Reshaping a nanobody against a TusA family sulfurtransferase

The target is a sulfurtransferase TusA family protein from Pasteurellaceae: MVNYSLDLTAYRCPLPLFMAKRAIKLLSVDEQLCIHLHQDAILQDFVYLCEKHSCQIETLKHNSDNSIILITKK

The starting binder is a nanobody: DVQLQASGGGSVQAGGSLRLSCVASQNISRFDTLGWYRQVPGSQRERVALIEGLLILYAGSVEGRFTISRDNAKNSIYLQMNNLKPEDSAVYYCRAESSRAYWGQGTQVTVSS

Here is the predicted structure of the unmutated complex.
């Protein structure tokens, strides 16, 4: 079950990464955060962020319109 | 000390809309985090929406239906609630936080099917 949703499609690098980092800190263990990203987002940056903060990341959608990732706090 | 006064609750049928307001006794631009929470009897208070700088976060259950906003000139925080469902029935509390957190006294929202 997705606990929180965050729409970052209006923002460009580096702001989405900073905002995602802040949102991750608000999660409790096993809570899930769904993030909608601009089509130009570099998903590898979010992978590194999740590794640093003990989070699992999953790509739900990645196409020319947008990207959607799911982050689970561990 | 900061006082928060929440209002705008009421009874509506499913599919309806309500707009909650929360007026602060101090300039709301001084707070780091502003938000709305809700609680049904017997359950923990849950986060519905918050604003922290550019971050606007929604509970997944209300995403796309609820909109949090602020008006610094009126020292007010709002929650526009559209397409209301019976499971949205709760007491809604506003919250403002800087070094400490301040809570409104709540406003009841009742959604009938």
């Amino acid at each position: 079950m997705v606990n929180y949703s965050l729409d970052l499609t209006a923002y460009r690098c580096p702001l989405p990464l900073f905002m995602a980092k802040r949102a991750i800190k608000l999660l409790s263990v096993d809570e899930q955060l769904c993030i909608h990203l601009h089509q130009d987002a570099i998903l590898q940056d979010f992978v590194y962020l999740c590794e640093k903060h003990s989070c699992q990341i999953e790509t739900l959608k990645h196409n020319s319109d947008n990207s959607i990732i799911l982050i689970t706090k561990k | 000390d900061v006082q928060l006064q929440a209002s705008g609750g009421g009874s509506v049928q499913a599919g309806g809309s309500l707009r909650l307001s929360c007026v602060a006794s101090q300039n709301i631009s001084r707070f780091d985090t502003l938000g709305w929470y809700r609680q049904v009897p017997g359950s923990q208070r849950e986060r519905v929406a918050l604003i922290e700088g550019l971050l606007i976060l929604y509970a997944g259950s209300v995403e796309g239906r609820f909109t949090i906003s602020r008006d610094n000139a009126k020292n007010s925080i709002y929650l526009q609630m559209n397409n209301l469902k019976p499971e949205d029935s709760a007491v809604y509390y506003c919250r403002a936080e800087s070094s400490r957190a301040y809570w409104g006294q709540g406003t009841q929202v009742t959604v009938s099917s």

All structures and binding effects here come from computation, not experiment. Residues are numbered sequentially along each chain, not by an antibody scheme.

The nanobody rests its CDR2 and nearby framework against a strand and a helix of the target. Along the strand, binder Tyr58 and Gly60 form backbone-to-backbone hydrogen bonds with target Ser5 and Asn3, respectively. Binder Arg47 hydrogen-bonds to target Tyr4, and binder Glu63 leans on Ser5. The binder's Leu50, Leu54, Leu55 and Leu57 supply nonpolar contacts, while its Glu52 forms a salt bridge with Arg22 on the target helix.

Step 1. Y58W enlarges the ring of binder Tyr58, whose backbone pairs with target Ser5. With it in place, the binder is predicted to underperform the starting design, which remains the baseline. No reliable pose emerges, and a backbone contact alone does not explain why the side chain matters.

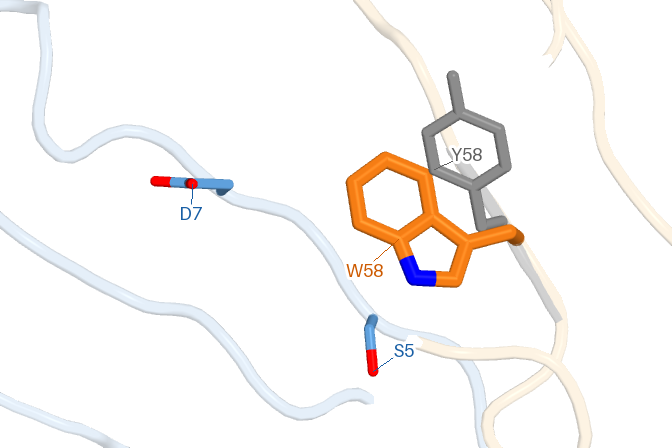
Y58W near target Ser5 and Asp7, with the old side chain gray, the new one orange and target residues blue. Here and below, any dashes link polar atoms that lie close in one sampled model; only those that persist from model to model count as bonds in the text.

Step 2. L54D puts a negative charge in place of binder Leu54, which touches target Leu15 and Met19. The variant is predicted to be affinity-enhancing and becomes the baseline. Asp54 forms a salt bridge with target Arg22, probably a better use of this spot than nonpolar contact. Binder Glu52 trades its own bridge to Arg22 for a backbone hydrogen bond, and binder Arg47 moves its hydrogen bond from target Tyr4 to the backbone of Leu26.

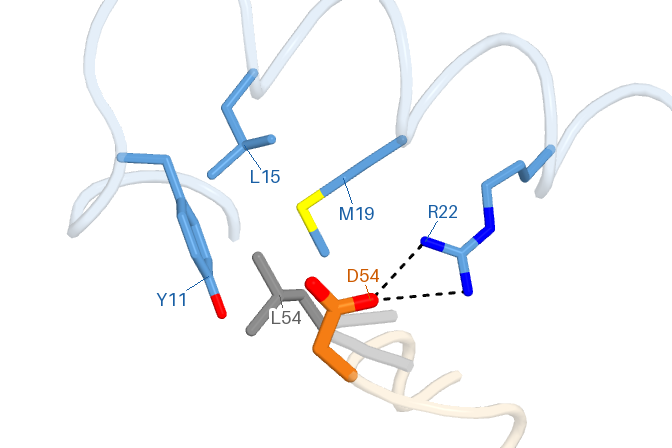
L54D with target Tyr11, Leu15, Met19 and Arg22.

Step 3. L55W replaces binder Leu55, which nestles against target Leu6, Arg22 and Ala23. The result is modelled as a much looser binder than the baseline and is dropped. It has no dependable placement, perhaps because tryptophan cannot fit between strand and helix.

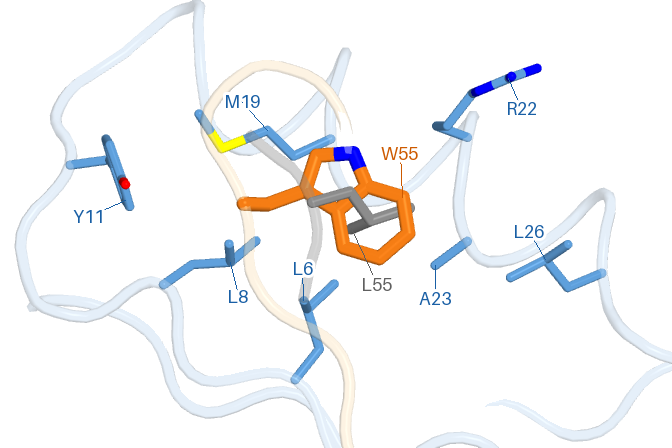
L55W with target residues including Leu6, Arg22 and Ala23.

Step 4. L57W brings a large ring to binder Leu57, which lies against target Tyr4. It likely disfavors complex formation strongly, so leucine stays. The pose becomes uncertain, suggesting limited room here.

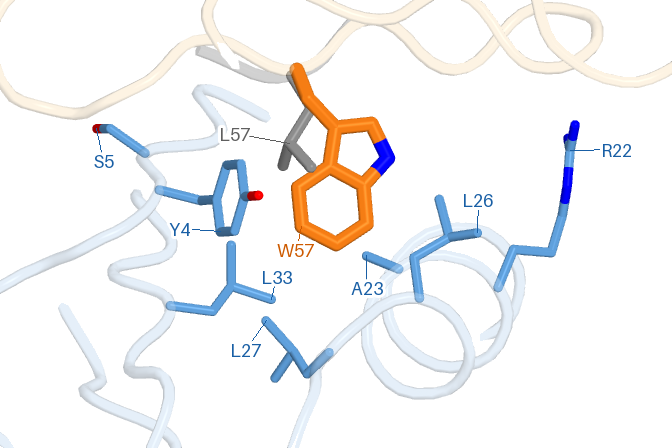
L57W with target residues including Tyr4, Ala23 and Leu26.

Step 5. L57E swaps the same leucine, next to target Tyr4, for an acid. With glutamate in place, predicted binding falls far below the baseline. No convincing complex forms, plausibly because burying a charge among nonpolar neighbors is costly.

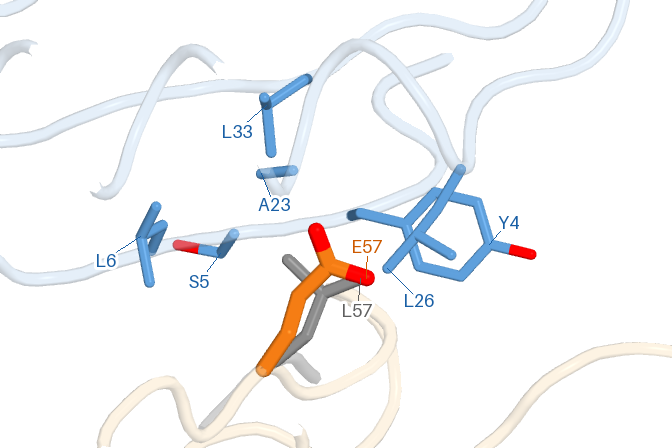
L57E with target residues including Tyr4, Leu6 and Leu33.

Step 6. L57G removes the side chain that meets target Tyr4 altogether. This variant is computed to be sharply affinity-lowering, and leucine again stays. The binder cannot be placed with confidence, which may reflect lost packing or a floppier backbone.

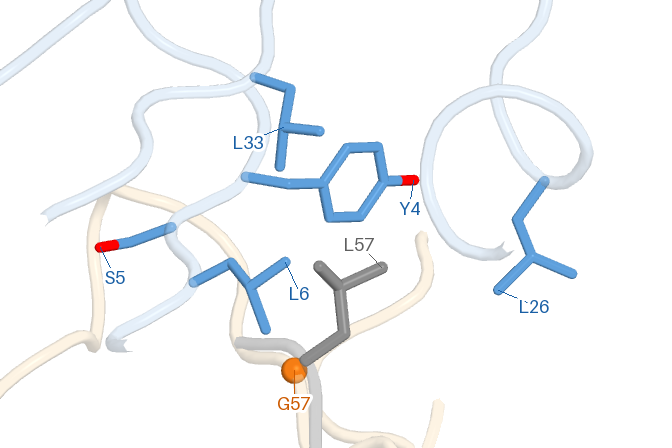
L57G laid onto the earlier design's pose, near target Tyr4, Leu6 and Leu26.

Step 7. L55F offers target Leu6, Arg22 and Ala23 a flat ring instead of binder Leu55. The resulting binder is expected to hold far more loosely than the baseline and is set aside. Its pose is unresolved, hinting that hydrophobicity without a matching shape is not enough.

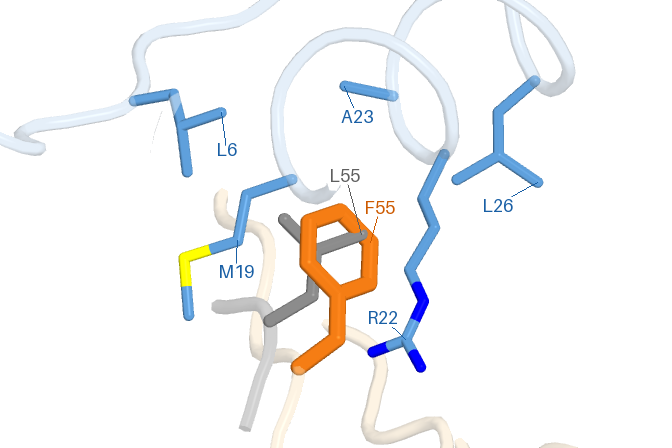
L55F with target Leu6, Met19, Arg22, Ala23 and Leu26.

Step 8. L57I keeps the size of binder Leu57, beside target Tyr4, but moves its branch closer to the backbone. It is predicted to favor complex formation strongly, making L54D/L57I the baseline. Ile57 keeps Tyr4 and also reaches target Ala23, while binder Arg47 gains a salt bridge with target Glu31. Touching both strand and helix may seat the whole binder better.

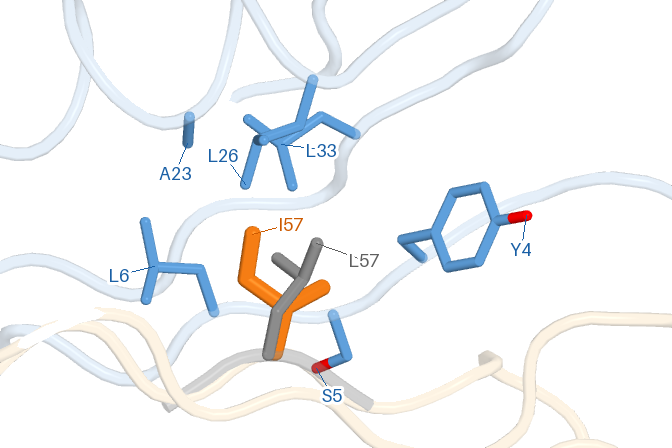
L57I with target residues including Tyr4, Leu6 and Ala23.

Step 9. L55T puts a smaller, polar residue at binder Leu55, which now contacts target Met19 as well as Leu6, Arg22 and Ala23. With threonine there, the modelled binder falls well short of the baseline. No trustworthy pose results, probably because threonine cannot cover the same nonpolar patch.

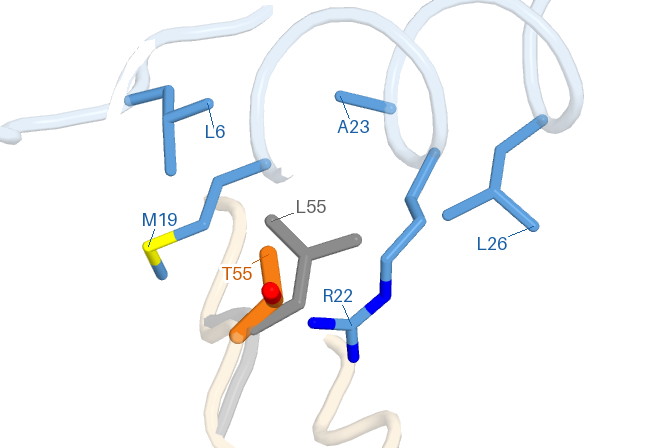
L55T laid onto the earlier design's pose, near target Leu6, Met19 and Ala23.

Step 10. I57Y sets an aromatic ring where binder Ile57 spans target Tyr4 and Ala23. The variant is predicted to lower affinity greatly and is discarded. As with tryptophan, the placement is uncertain, and bulk is a plausible cause.

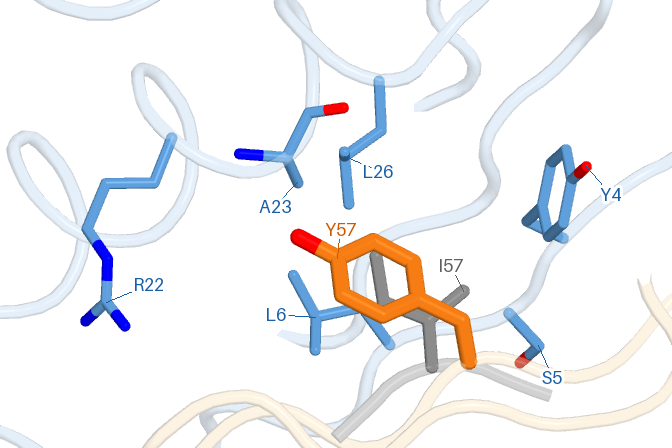
I57Y with target residues including Tyr4, Arg22 and Ala23.

Step 11. L55F returns, now alongside Ile57, replacing the leucine that touches target Leu6, Met19, Arg22 and Ala23. The result is computed to bind much more loosely than the baseline. Again no clear pose appears, so the change at position 57 does not seem to have made room for a ring.

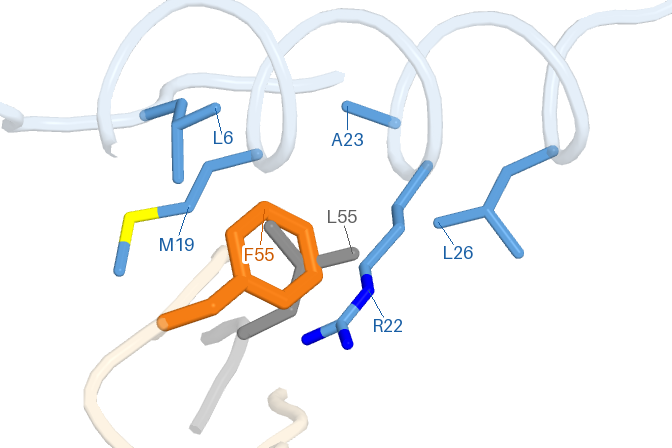
L55F with target Leu6, Met19, Arg22, Ala23 and Leu26.

Step 12. I56V trims binder Ile56, which only grazes target Ser5 and Leu6. It likely leaves complex formation about unaffected, and the baseline stands. Valine grazes the same residues. The salt bridge from binder Arg47 to target Glu31 disappears, suggesting that it is not essential.

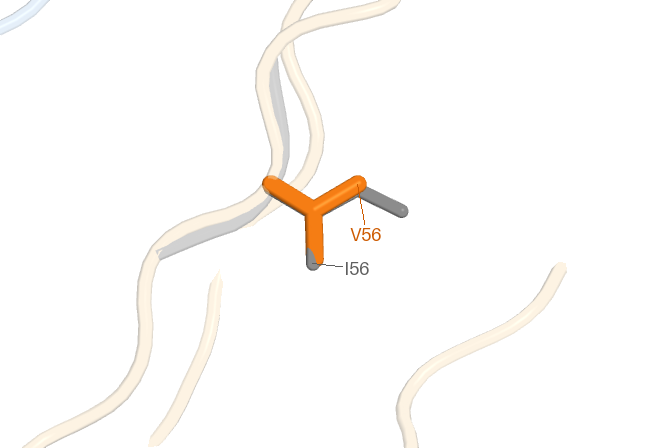
I56V, with no target residue close enough to be drawn.

Step 13. Y58W is tried on the current baseline, where binder Tyr58 still pairs with the backbone of target Ser5. With tryptophan in place, the binder is predicted to underperform by a wide margin. The pose is again unreliable. The larger ring might disturb the backbone pairing, but the contacts do not establish that.

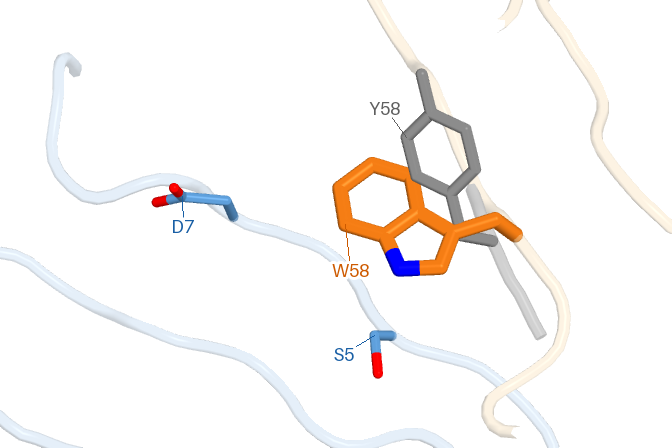
Y58W with target Ser5 and Asp7.

Step 14. I57Q puts a polar amide where binder Ile57 meets target Tyr4 and Ala23. The variant is modelled as strongly affinity-lowering and is not kept. It finds no settled position, possibly because the amide lacks hydrogen-bond partners in this greasy spot.

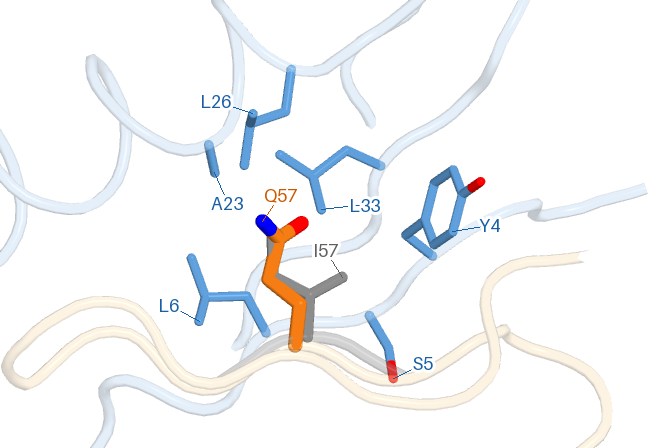
I57Q with target residues including Tyr4, Ala23 and Leu26.

Step 15. I57M replaces that isoleucine, between target Tyr4 and Ala23, with a longer, unbranched side chain. The result is a far looser predicted binder, so isoleucine stays. Met57 keeps both contacts and adds target Leu6, Leu26 and Leu33, but binder Leu55 loses target Met19, and binder Arg47 loses its bridge to Glu31. Methionine's reach may come at the price of flexibility and displaced neighbors.

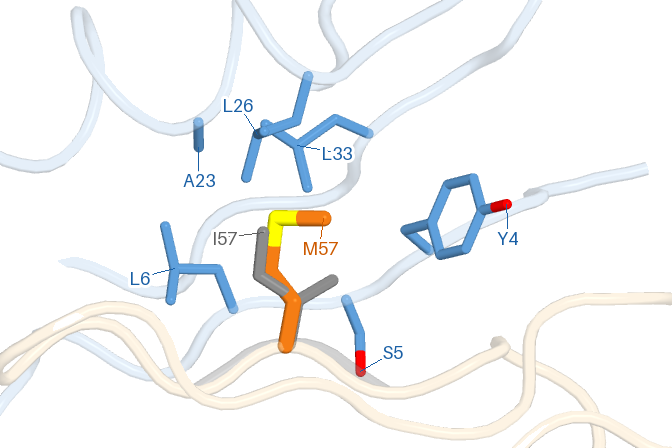
I57M with target residues including Tyr4, Leu6, Ala23, Leu26 and Leu33.

Step 16. A59L enlarges binder Ala59, which lightly brushes target Asn3 and Tyr4. It is predicted to favor complex formation greatly and joins the baseline. Leu59 also brushes target Val2, yet all its contacts remain faint and do not explain so large a gain. It might steady the neighboring backbone hydrogen bonds.

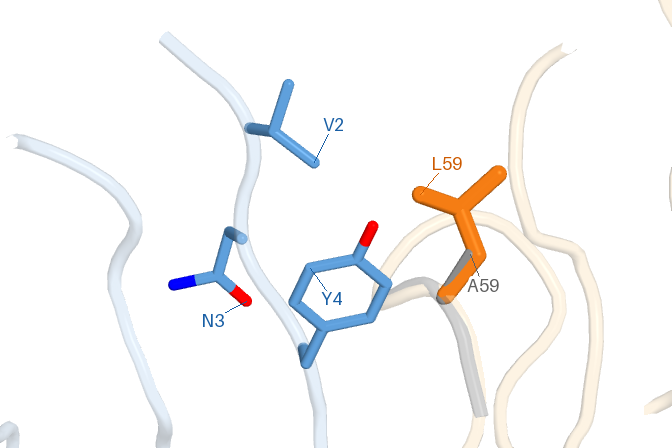
A59L with target Val2, Asn3 and Tyr4.

Step 17. I56M lengthens binder Ile56, still at the fringe of target Ser5 and Leu6. With methionine in place, predicted binding roughly matches the baseline, which is retained. The contacts stay marginal, consistent with a side chain that contributes little to the interface.

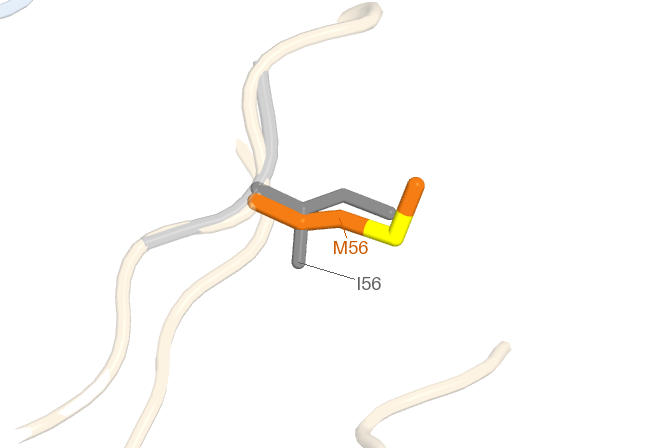
I56M, with no target residue near enough to be drawn.

The best design is L54D/L57I/A59L, with a confidently modelled interface and far better predicted binding than the start: DVQLQASGGGSVQAGGSLRLSCVASQNISRFDTLGWYRQVPGSQRERVALIEGDLIIYLGSVEGRFTISRDNAKNSIYLQMNNLKPEDSAVYYCRAESSRAYWGQGTQVTVSS

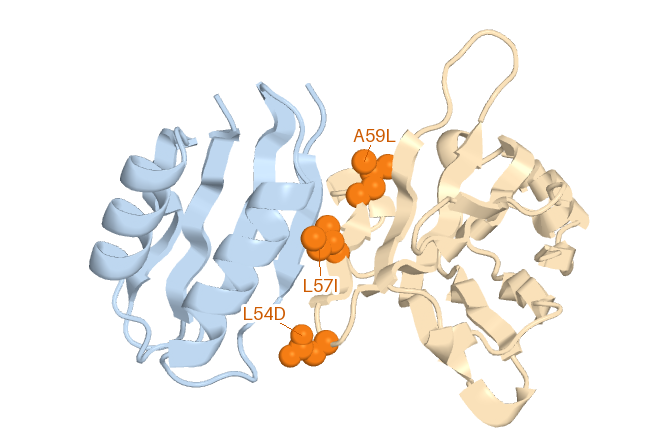
The final complex, with the target pale blue, the binder pale orange and the L54D/L57I/A59L side chains as orange spheres.

For this target, the predictions favor a closely fitted aliphatic core between strand and helix. Binder Leu55 covers target Leu6, Met19, Arg22 and Ala23, while binder Ile57 spans Tyr4 and Ala23. Beside that core, they favor aspartate at binder position 54, facing target Arg22, and leucine over alanine at 59. The preferred design keeps the backbone bonds from binder Tyr58 and Gly60 to the target strand, with binder Arg47 engaging target Tyr4, Leu26 and Glu31. Binder position 56 accepts valine or methionine without clear benefit.

On the binder, the predictions argue against phenylalanine, tryptophan or threonine at 55, tryptophan at 58, and aromatic, polar, acidic or absent side chains at 57. Even methionine is disfavored there, so shape appears to matter more than how much of the target a side chain touches.